# Shaping a nanobody against a bacterial tetratricopeptide repeat protein

The nanobody covered a helical surface of a bacterial tetratricopeptide repeat protein, running from charged and polar side chains to a largely hydrophobic patch. Nothing was measured experimentally: the structures, and the verdict on each mutation, came from computation.

Target sequence: MDPEDLADEYVRKADTLAAAKRYEEALGVYDMAVGVYPDCTEAWTGKGNVLRLQGKRREALECVESALEIGLSPVAETLRDILVDELRREGVIR

Starting nanobody: QVQLQESGGGLVQPGGSLRLSCAASGTILAKSNYGWYRQAPGKERELVASILSGDFPIYAESVEGRFTISRDNVKNTLYLQMNSLKPEDTAMYYCRDQTSKSWGQGTQVTVSS

Predicted complex (target, then binder):
């Protein structure tokens, strides 16, 4: 199986786990996705979203920025802007 | 395998409202990330709204406060409620399953006096 296709299958599984609020399991499967295909934008974005849902906003921002280094992603851009705004309101970043 | 069917587009006056629907089959909406995109003549397709795992909505700045994305997991249907419509919202609107990267056929929204 093509590594990109395999990563897409992992992302589908991770998304399902995240929707069921099984966050640690979802993160593990997103890590599998980026392990087989490091340029999987959806895996980095999904990992960032789950980390944000866990309240780990700095870690979430790092994942979202990894997605944006790969290429254009309006979803990742919007999630980054939300995270930056939240971190500034908490006094964590300027 | 994944099939997406948009409906609810039409002609509306500025300030009006429309509700778009995207009926999905071959997938479970509750278990994937979905988005609405639009394409105006001569422009690139752009994200309008997305709903991520955990029912987390994301909106383009141009529609923030006017549009609401939601889903009905019983009907397996994604919605876009569009209020306070402007002429610049005129476009073909597409539903997308962001995980399978599948697109619908689109529904036209025209905002004109």
């Amino acid at each position: 199986m093509d590594p990109e296709d395999l990563a897409d299958e992992y992302v589908r599984k991770a998304d399902t786990l995240a929707a069921a609020k099984r966050y640690e399991e979802a993160l593990g499967v997103y890590d599998m996705a980026v392990g087989v295909y490091p340029d999987c934008t959806e895996a980095w974005t999904g990992k960032g979203n789950v980390l944000r849902l866990q309240g780990k906003r700095r870690e979430a921002l790092e994942c979202v920025e990894s997605a944006l280094e790969i290429g254009l992603s309006p979803v990742a851009e919007t999630l980054r802007d939300i995270l930056v705004d939240e971190l500034r309101r908490e006094g964590v970043i300027r | 395998q994944v099939q997406l069917q948009e409906s609810g587009g039409g002609l509306v006056q500025p300030g009006g409202s429309l509700r778009l629907s995207c009926a999905a089959s071959g997938t479970i909406l509750a278990k994937s990330n979905y988005g609405w995109y639009r394409q105006a003549p001569g422009k690139e397709r752009e994200l309008v709204a997305s709903i991520l795992s955990g029912d987390f909505p994301i909106y383009a700045e141009s529609v923030e406060g006017r549009f609401t994305i939601s889903r009905d997991n019983v009907k397996n249907t994604l919605y876009l409620q569009m209020n306070s419509l402007k002429p610049e919202d005129t476009a073909m609107y597409y539903c997308r399953d962001q995980t399978s990267k599948s697109w619908g056929q689109g529904t036209q929204v025209t905002v004109s006096s």

Residues are numbered sequentially along each chain, without an antibody numbering scheme. Every mutation was in the binder, and each round was built on and compared with the best design so far, called the template.

## The CDR2 and CDR3 contacts

The first round combined F56L in CDR2 with T99S in CDR3. F56 had rested against target R52, L79 and I82, while T99 touched target V11 and R12 and hydrogen-bonded to D15. Predicted binding was greatly reduced, and no reliable pose emerged. Both side chains became smaller, so lost packing was a plausible cause.

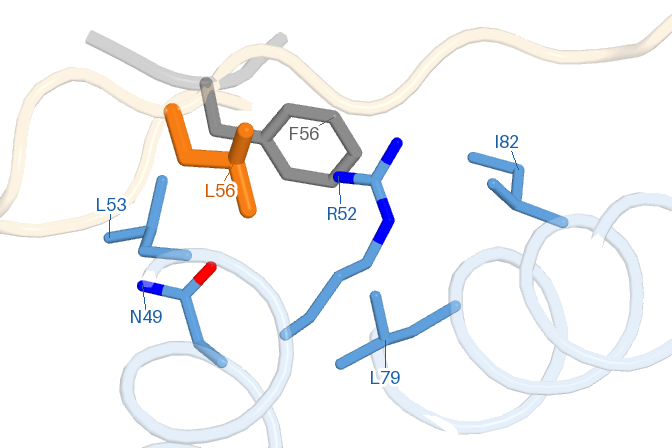
F56L near target R52, L79 and I82, with the old side chain gray, the new one orange and target residues blue. Throughout, dashed lines are the polar contacts of just the one model drawn; the text follows the consensus of the predictions, so the two can differ.

Q98F altered a CDR3 residue that only grazed target E42 and V75. The variant was predicted to bind far worse and could not be placed with confidence. Such slight contacts offered no explanation.

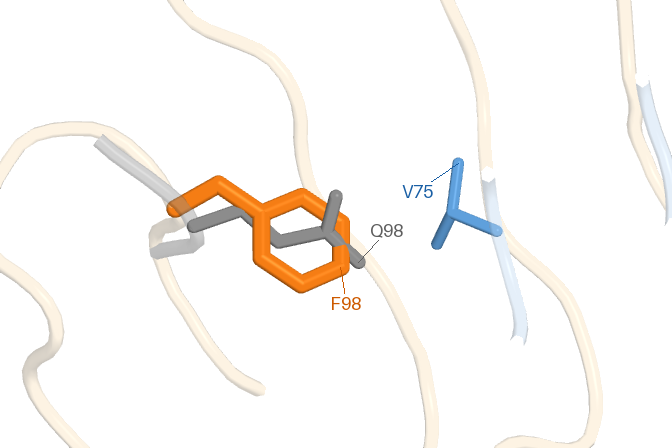
Q98F near target V75, overlaid on the earlier pose.

S53H/F56D changed CDR2 in two places. S53 had touched target A18 and made hydrogen bonds involving backbone atoms with D15 and N49; F56 lay on target R52, L79 and I82. Predicted binding improved greatly, and this became the template. H53 hydrogen-bonded to target D15, Y30 and N49, while D56 formed a salt bridge with target R52, hydrogen-bonded to N49 and touched target L53. Binder L52 and I58 picked up target L79 and I82, respectively, although T99 lost its bond to D15. Polar groups meeting polar partners probably helped, but neither mutation could be credited alone.

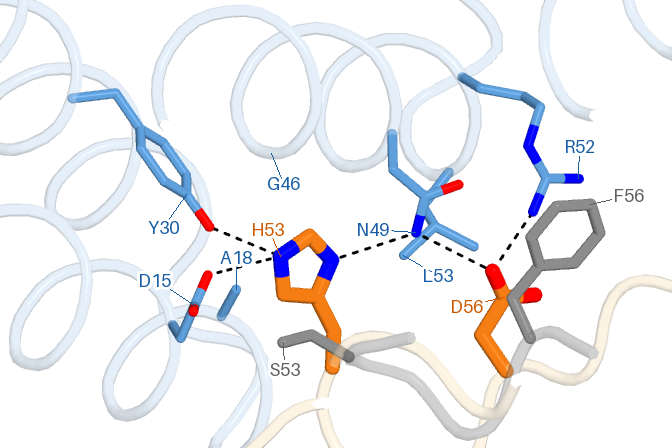
S53H/F56D among target D15, Y30, N49 and R52.

H53M/I58N replaced that hydrogen-bonding histidine and a CDR2 isoleucine seated on target T78, L79 and I82. The model predicted much worse binding and gave no dependable pose. Either the missing hydrogen bonds or an amide on the hydrophobic patch could have been responsible.

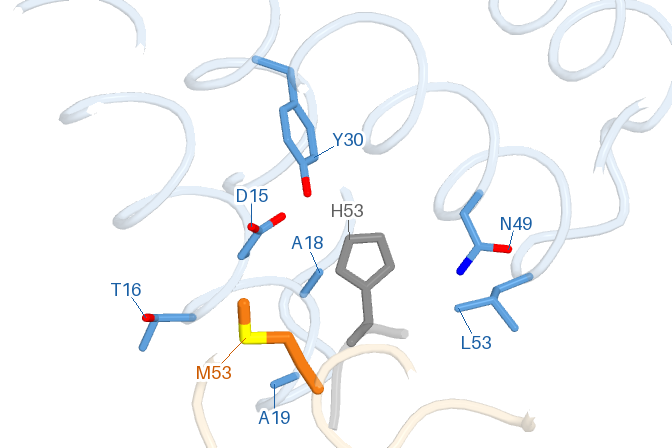
H53M near target D15, Y30 and N49, overlaid on the earlier pose.

## Around the target's 74–82 helix

L52T shortened the CDR2 leucine that contacted target N49, V75 and L79. Predicted binding fell sharply, leaving the pose uncertain. Threonine was probably too small and polar to fill this space.

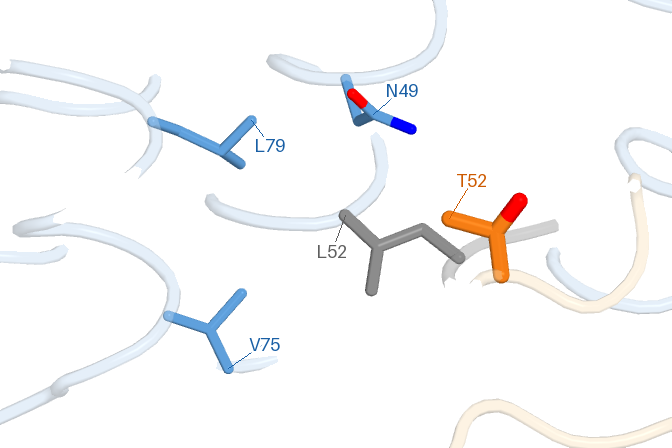
L52T near target N49, V75 and L79, overlaid on the earlier pose.

In I58T/Q98W, the isoleucine had covered target T78, L79 and I82, and the glutamine had merely brushed V75. This pair was predicted to bind much worse, with no convincing arrangement of the complex. Threonine offered less hydrophobic surface, though an aromatic residue at 98 had already proved costly alone.

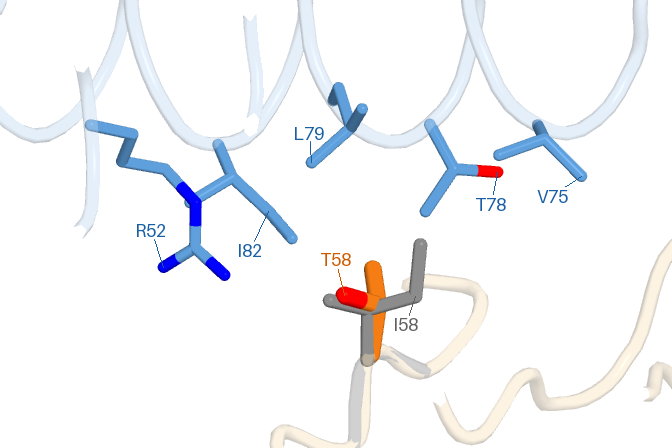
I58T near target T78, L79 and I82, overlaid on the earlier pose.

I58M/T99I changed the same isoleucine and the threonine lying against target R12. A large reduction in predicted binding followed, again without a trustworthy pose. Methionine is hydrophobic but flexible and may have fitted less snugly; its effect was not separated from that of T99I.

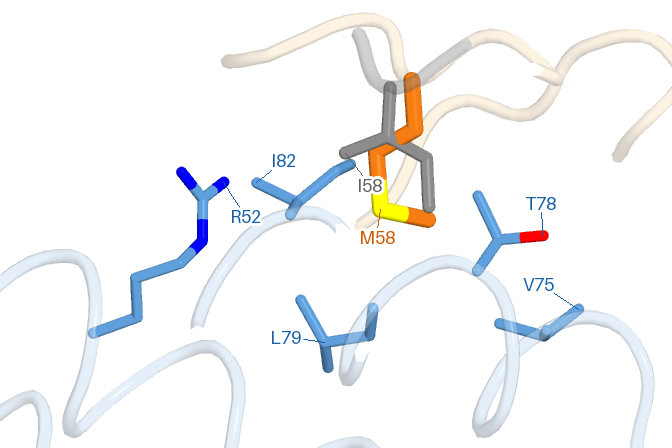
I58M beside target T78, L79 and I82.

I58Y/Y59F mutated the isoleucine on the hydrophobic patch and its neighbour, which made only glancing contact with target T78. Binding was predicted to be far worse, and the placement was unresolved. A ring at 58 may have been too bulky, although removing the Y59 hydroxyl could also have mattered.

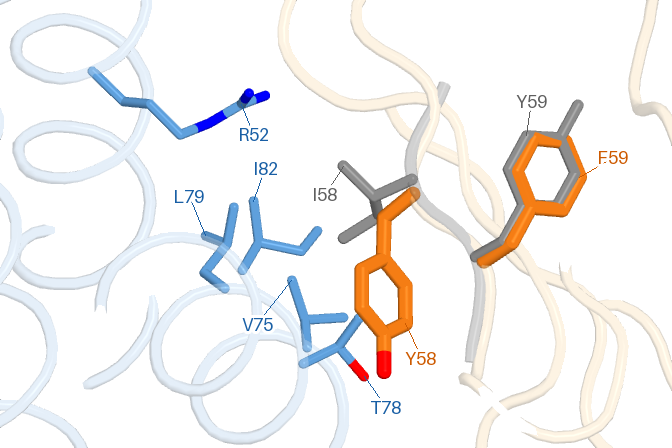
I58Y/Y59F near target T78, L79 and I82, overlaid on the earlier pose.

## Around target D15, N49 and R52

H53W/D56V replaced the histidine bonded to target D15, Y30 and N49 and the aspartate paired with target R52. Predicted binding was strongly reduced, with no credible pose. Valine cannot form a salt bridge, and tryptophan may have crowded the site.

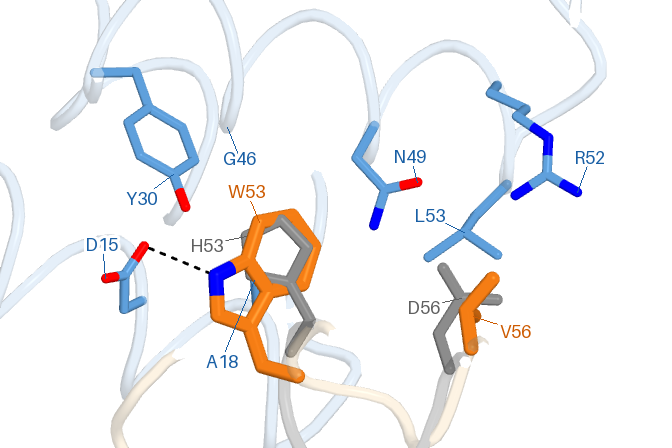
H53W/D56V among target D15, Y30, N49 and R52.

N33L/L52R involved a CDR1 asparagine at the edge of target D15 and the leucine on target N49, V75 and L79. The variant was predicted to bind far worse, and its position remained uncertain. A positive charge among hydrophobic residues and near target R52 was one likely liability.

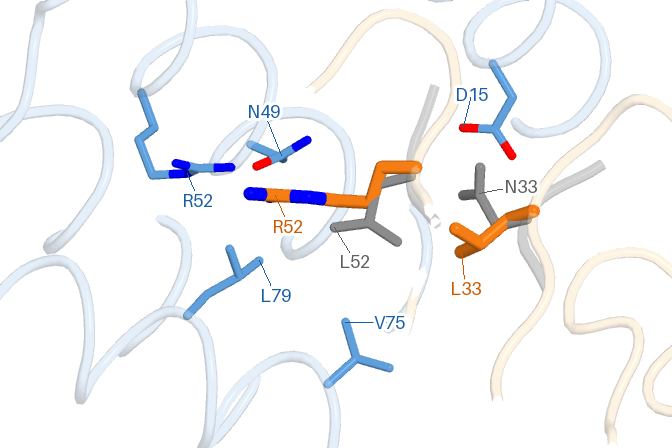
N33L/L52R near target D15, R52, V75 and L79, overlaid on the earlier pose.

L52N/D56W changed that leucine again, together with the aspartate engaging target N49 and R52. Predicted binding dropped steeply, and no firm pose was found. The pair put a polar group where a hydrophobic one had sat and removed the charge facing target R52; either might have sufficed.

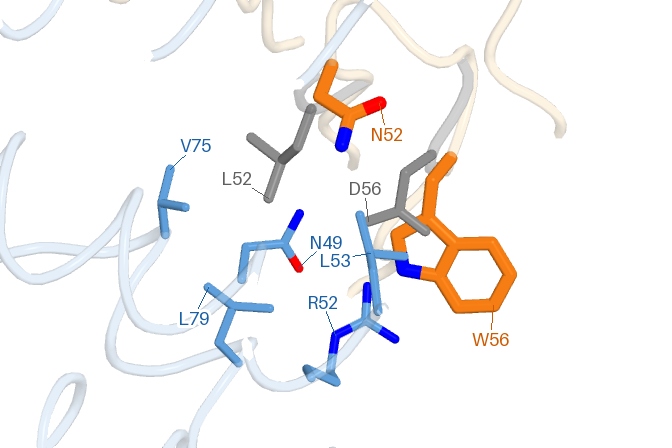
L52N/D56W near target N49, R52, V75 and L79, overlaid on the earlier pose.

## CDR3 beside target R12

T99R lengthened the side chain that touched target R12. The result was much worse predicted binding. R99 lay close to target R12, suggesting repulsion between the positive charges. Binder L52 also left target V75, and binder K101 lost a salt bridge with target E42.

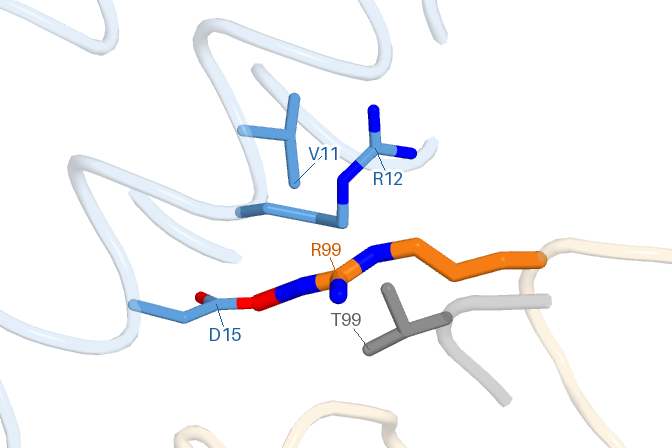
T99R beside target V11, R12 and D15.

T99Y put a ring in place of the same threonine against target R12. Predicted binding improved, and the mutation joined the template. Y99 packed against target V11, R12 and E42 and hydrogen-bonded to D15, although the K101 salt bridge disappeared here too. An uncharged ring with a hydroxyl seemed to suit this mixed surface, adding contact without repulsion.

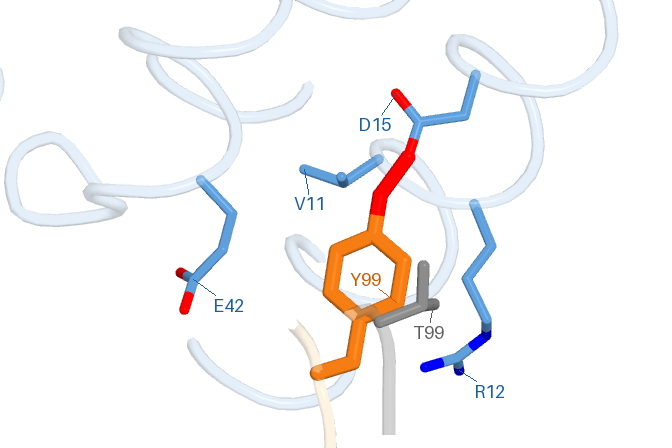
T99Y among target V11, R12, D15 and E42.

## CDR2 between the polar and hydrophobic patches

H53L/I58L replaced the histidine bonded to target D15, Y30 and N49 and the isoleucine spanning T78, L79 and I82. This variant was predicted to bind worse. Binder L53 touched only target D15, binder L58 only L79, and binder L52 lost its packing on N49, V75 and L79. A new salt bridge from binder K101 to target D8 apparently did not make up for the looser CDR2.

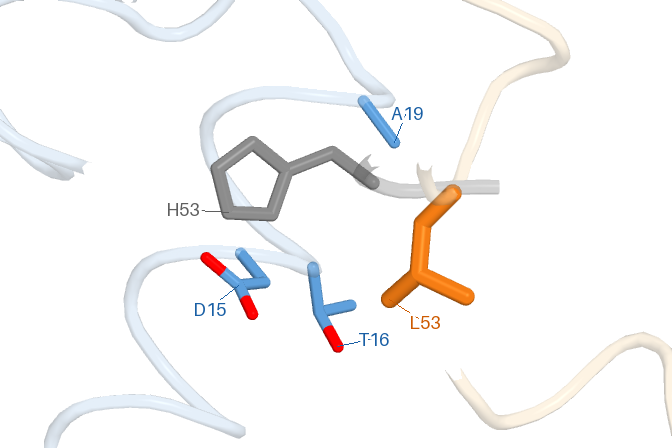
H53L near target D15, T16 and A19, with the old binder overlaid on the new pose.

I58V trimmed one carbon from the side chain on target T78, L79 and I82. Predicted binding was reduced. Valine kept only I82, suggesting that isoleucine's extra reach was needed to span the patch.

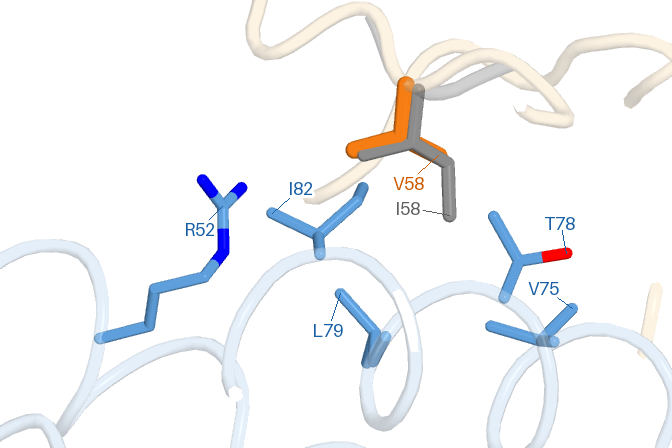
I58V beside target T78, L79 and I82.

H53L was next made alone, removing the histidine that bonded to target D15, Y30 and N49. The reduction in predicted binding was large. The leucine touched only D15, binder L52 came away from target N49 and V75, and Y99 left V11. In this setting the histidine appeared to help seat its neighbour. The contacts did not explain why the loss had been milder alongside I58L.

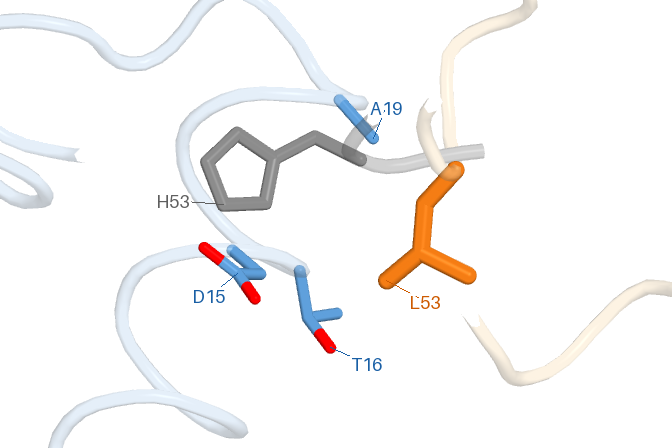
H53L near target D15, T16 and A19, with the old binder overlaid on the new pose.

H53L/D56L removed the same histidine and the aspartate bound to target N49 and R52. The design was predicted to bind far worse. Binder L53 settled on target A18, A19 and L53, with a backbone hydrogen bond to N49, while L56 touched I82. Framework residues Y37 and L47 lost contacts along target P74, V75 and T78, suggesting that the binder had shifted without its polar anchors.

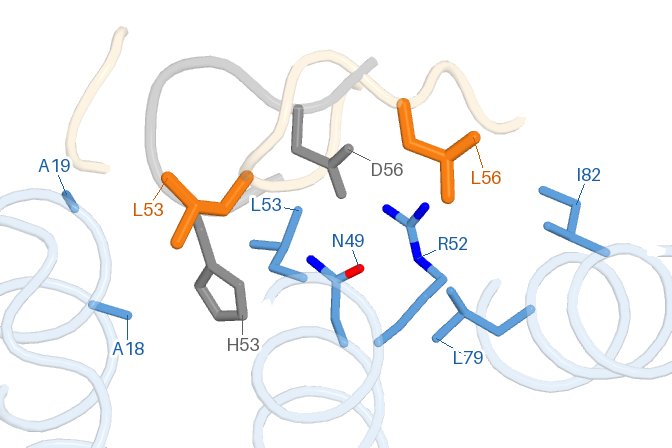
H53L/D56L among target A18, A19, N49, R52 and I82.

L52F/H53L changed the leucine on target N49, V75 and L79 along with the hydrogen-bonding histidine. Predicted binding improved, making this the template. Binder L53 again touched only target D15, and Y99 lost V11 and E42, but F52 held N49 and V75, the contacts that L52 had lost under H53L alone. That comparison pointed to L52F as the rescuing mutation, perhaps because the larger ring kept CDR2 seated. F52 was never tried with histidine at 53.

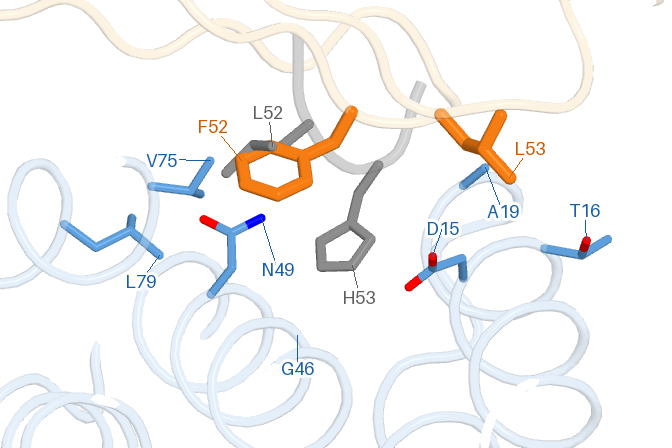
L52F/H53L among target D15, N49, V75 and L79.

## The interface as a whole

The best design carried L52F, S53L, F56D and T99Y. It had a confidently modelled interface and was predicted to bind far better than the starting nanobody.

Final nanobody: QVQLQESGGGLVQPGGSLRLSCAASGTILAKSNYGWYRQAPGKERELVASIFLGDDPIYAESVEGRFTISRDNVKNTLYLQMNSLKPEDTAMYYCRDQYSKSWGQGTQVTVSS

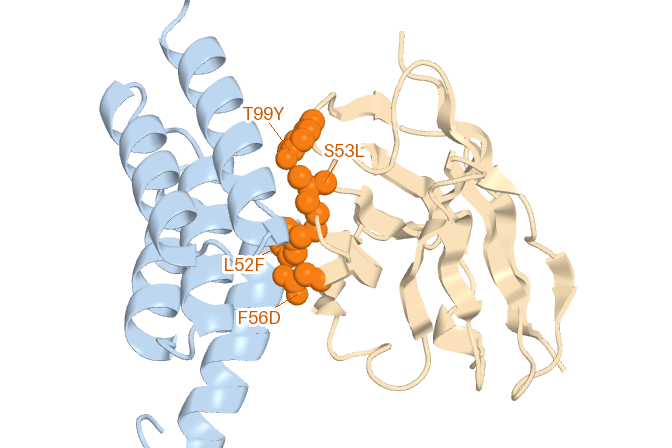
The final complex, with the target pale blue, the binder pale orange and side chains that differ from the start as orange spheres.

The predictions favored hydrophobic residues over the target's 74–82 helix: isoleucine at binder position 58 across T78, L79 and I82, a large nonpolar side chain at 52 on N49 and V75, and framework Y37 and L47 around P74. The polar region favored aspartate at binder position 56, facing target R52 and N49, and tyrosine at 99, lying on R12 and bonding to D15 alongside binder N33. Position 53 depended on its neighbour: histidine was preferred beside binder L52, whereas leucine served well beside F52.

The predictions argued against a small polar residue at binder position 52, a shorter side chain at 58, phenylalanine at 98 and a positive charge at 99. Every variant that replaced D56 or I58 was also predicted to bind worse, although most carried a second mutation.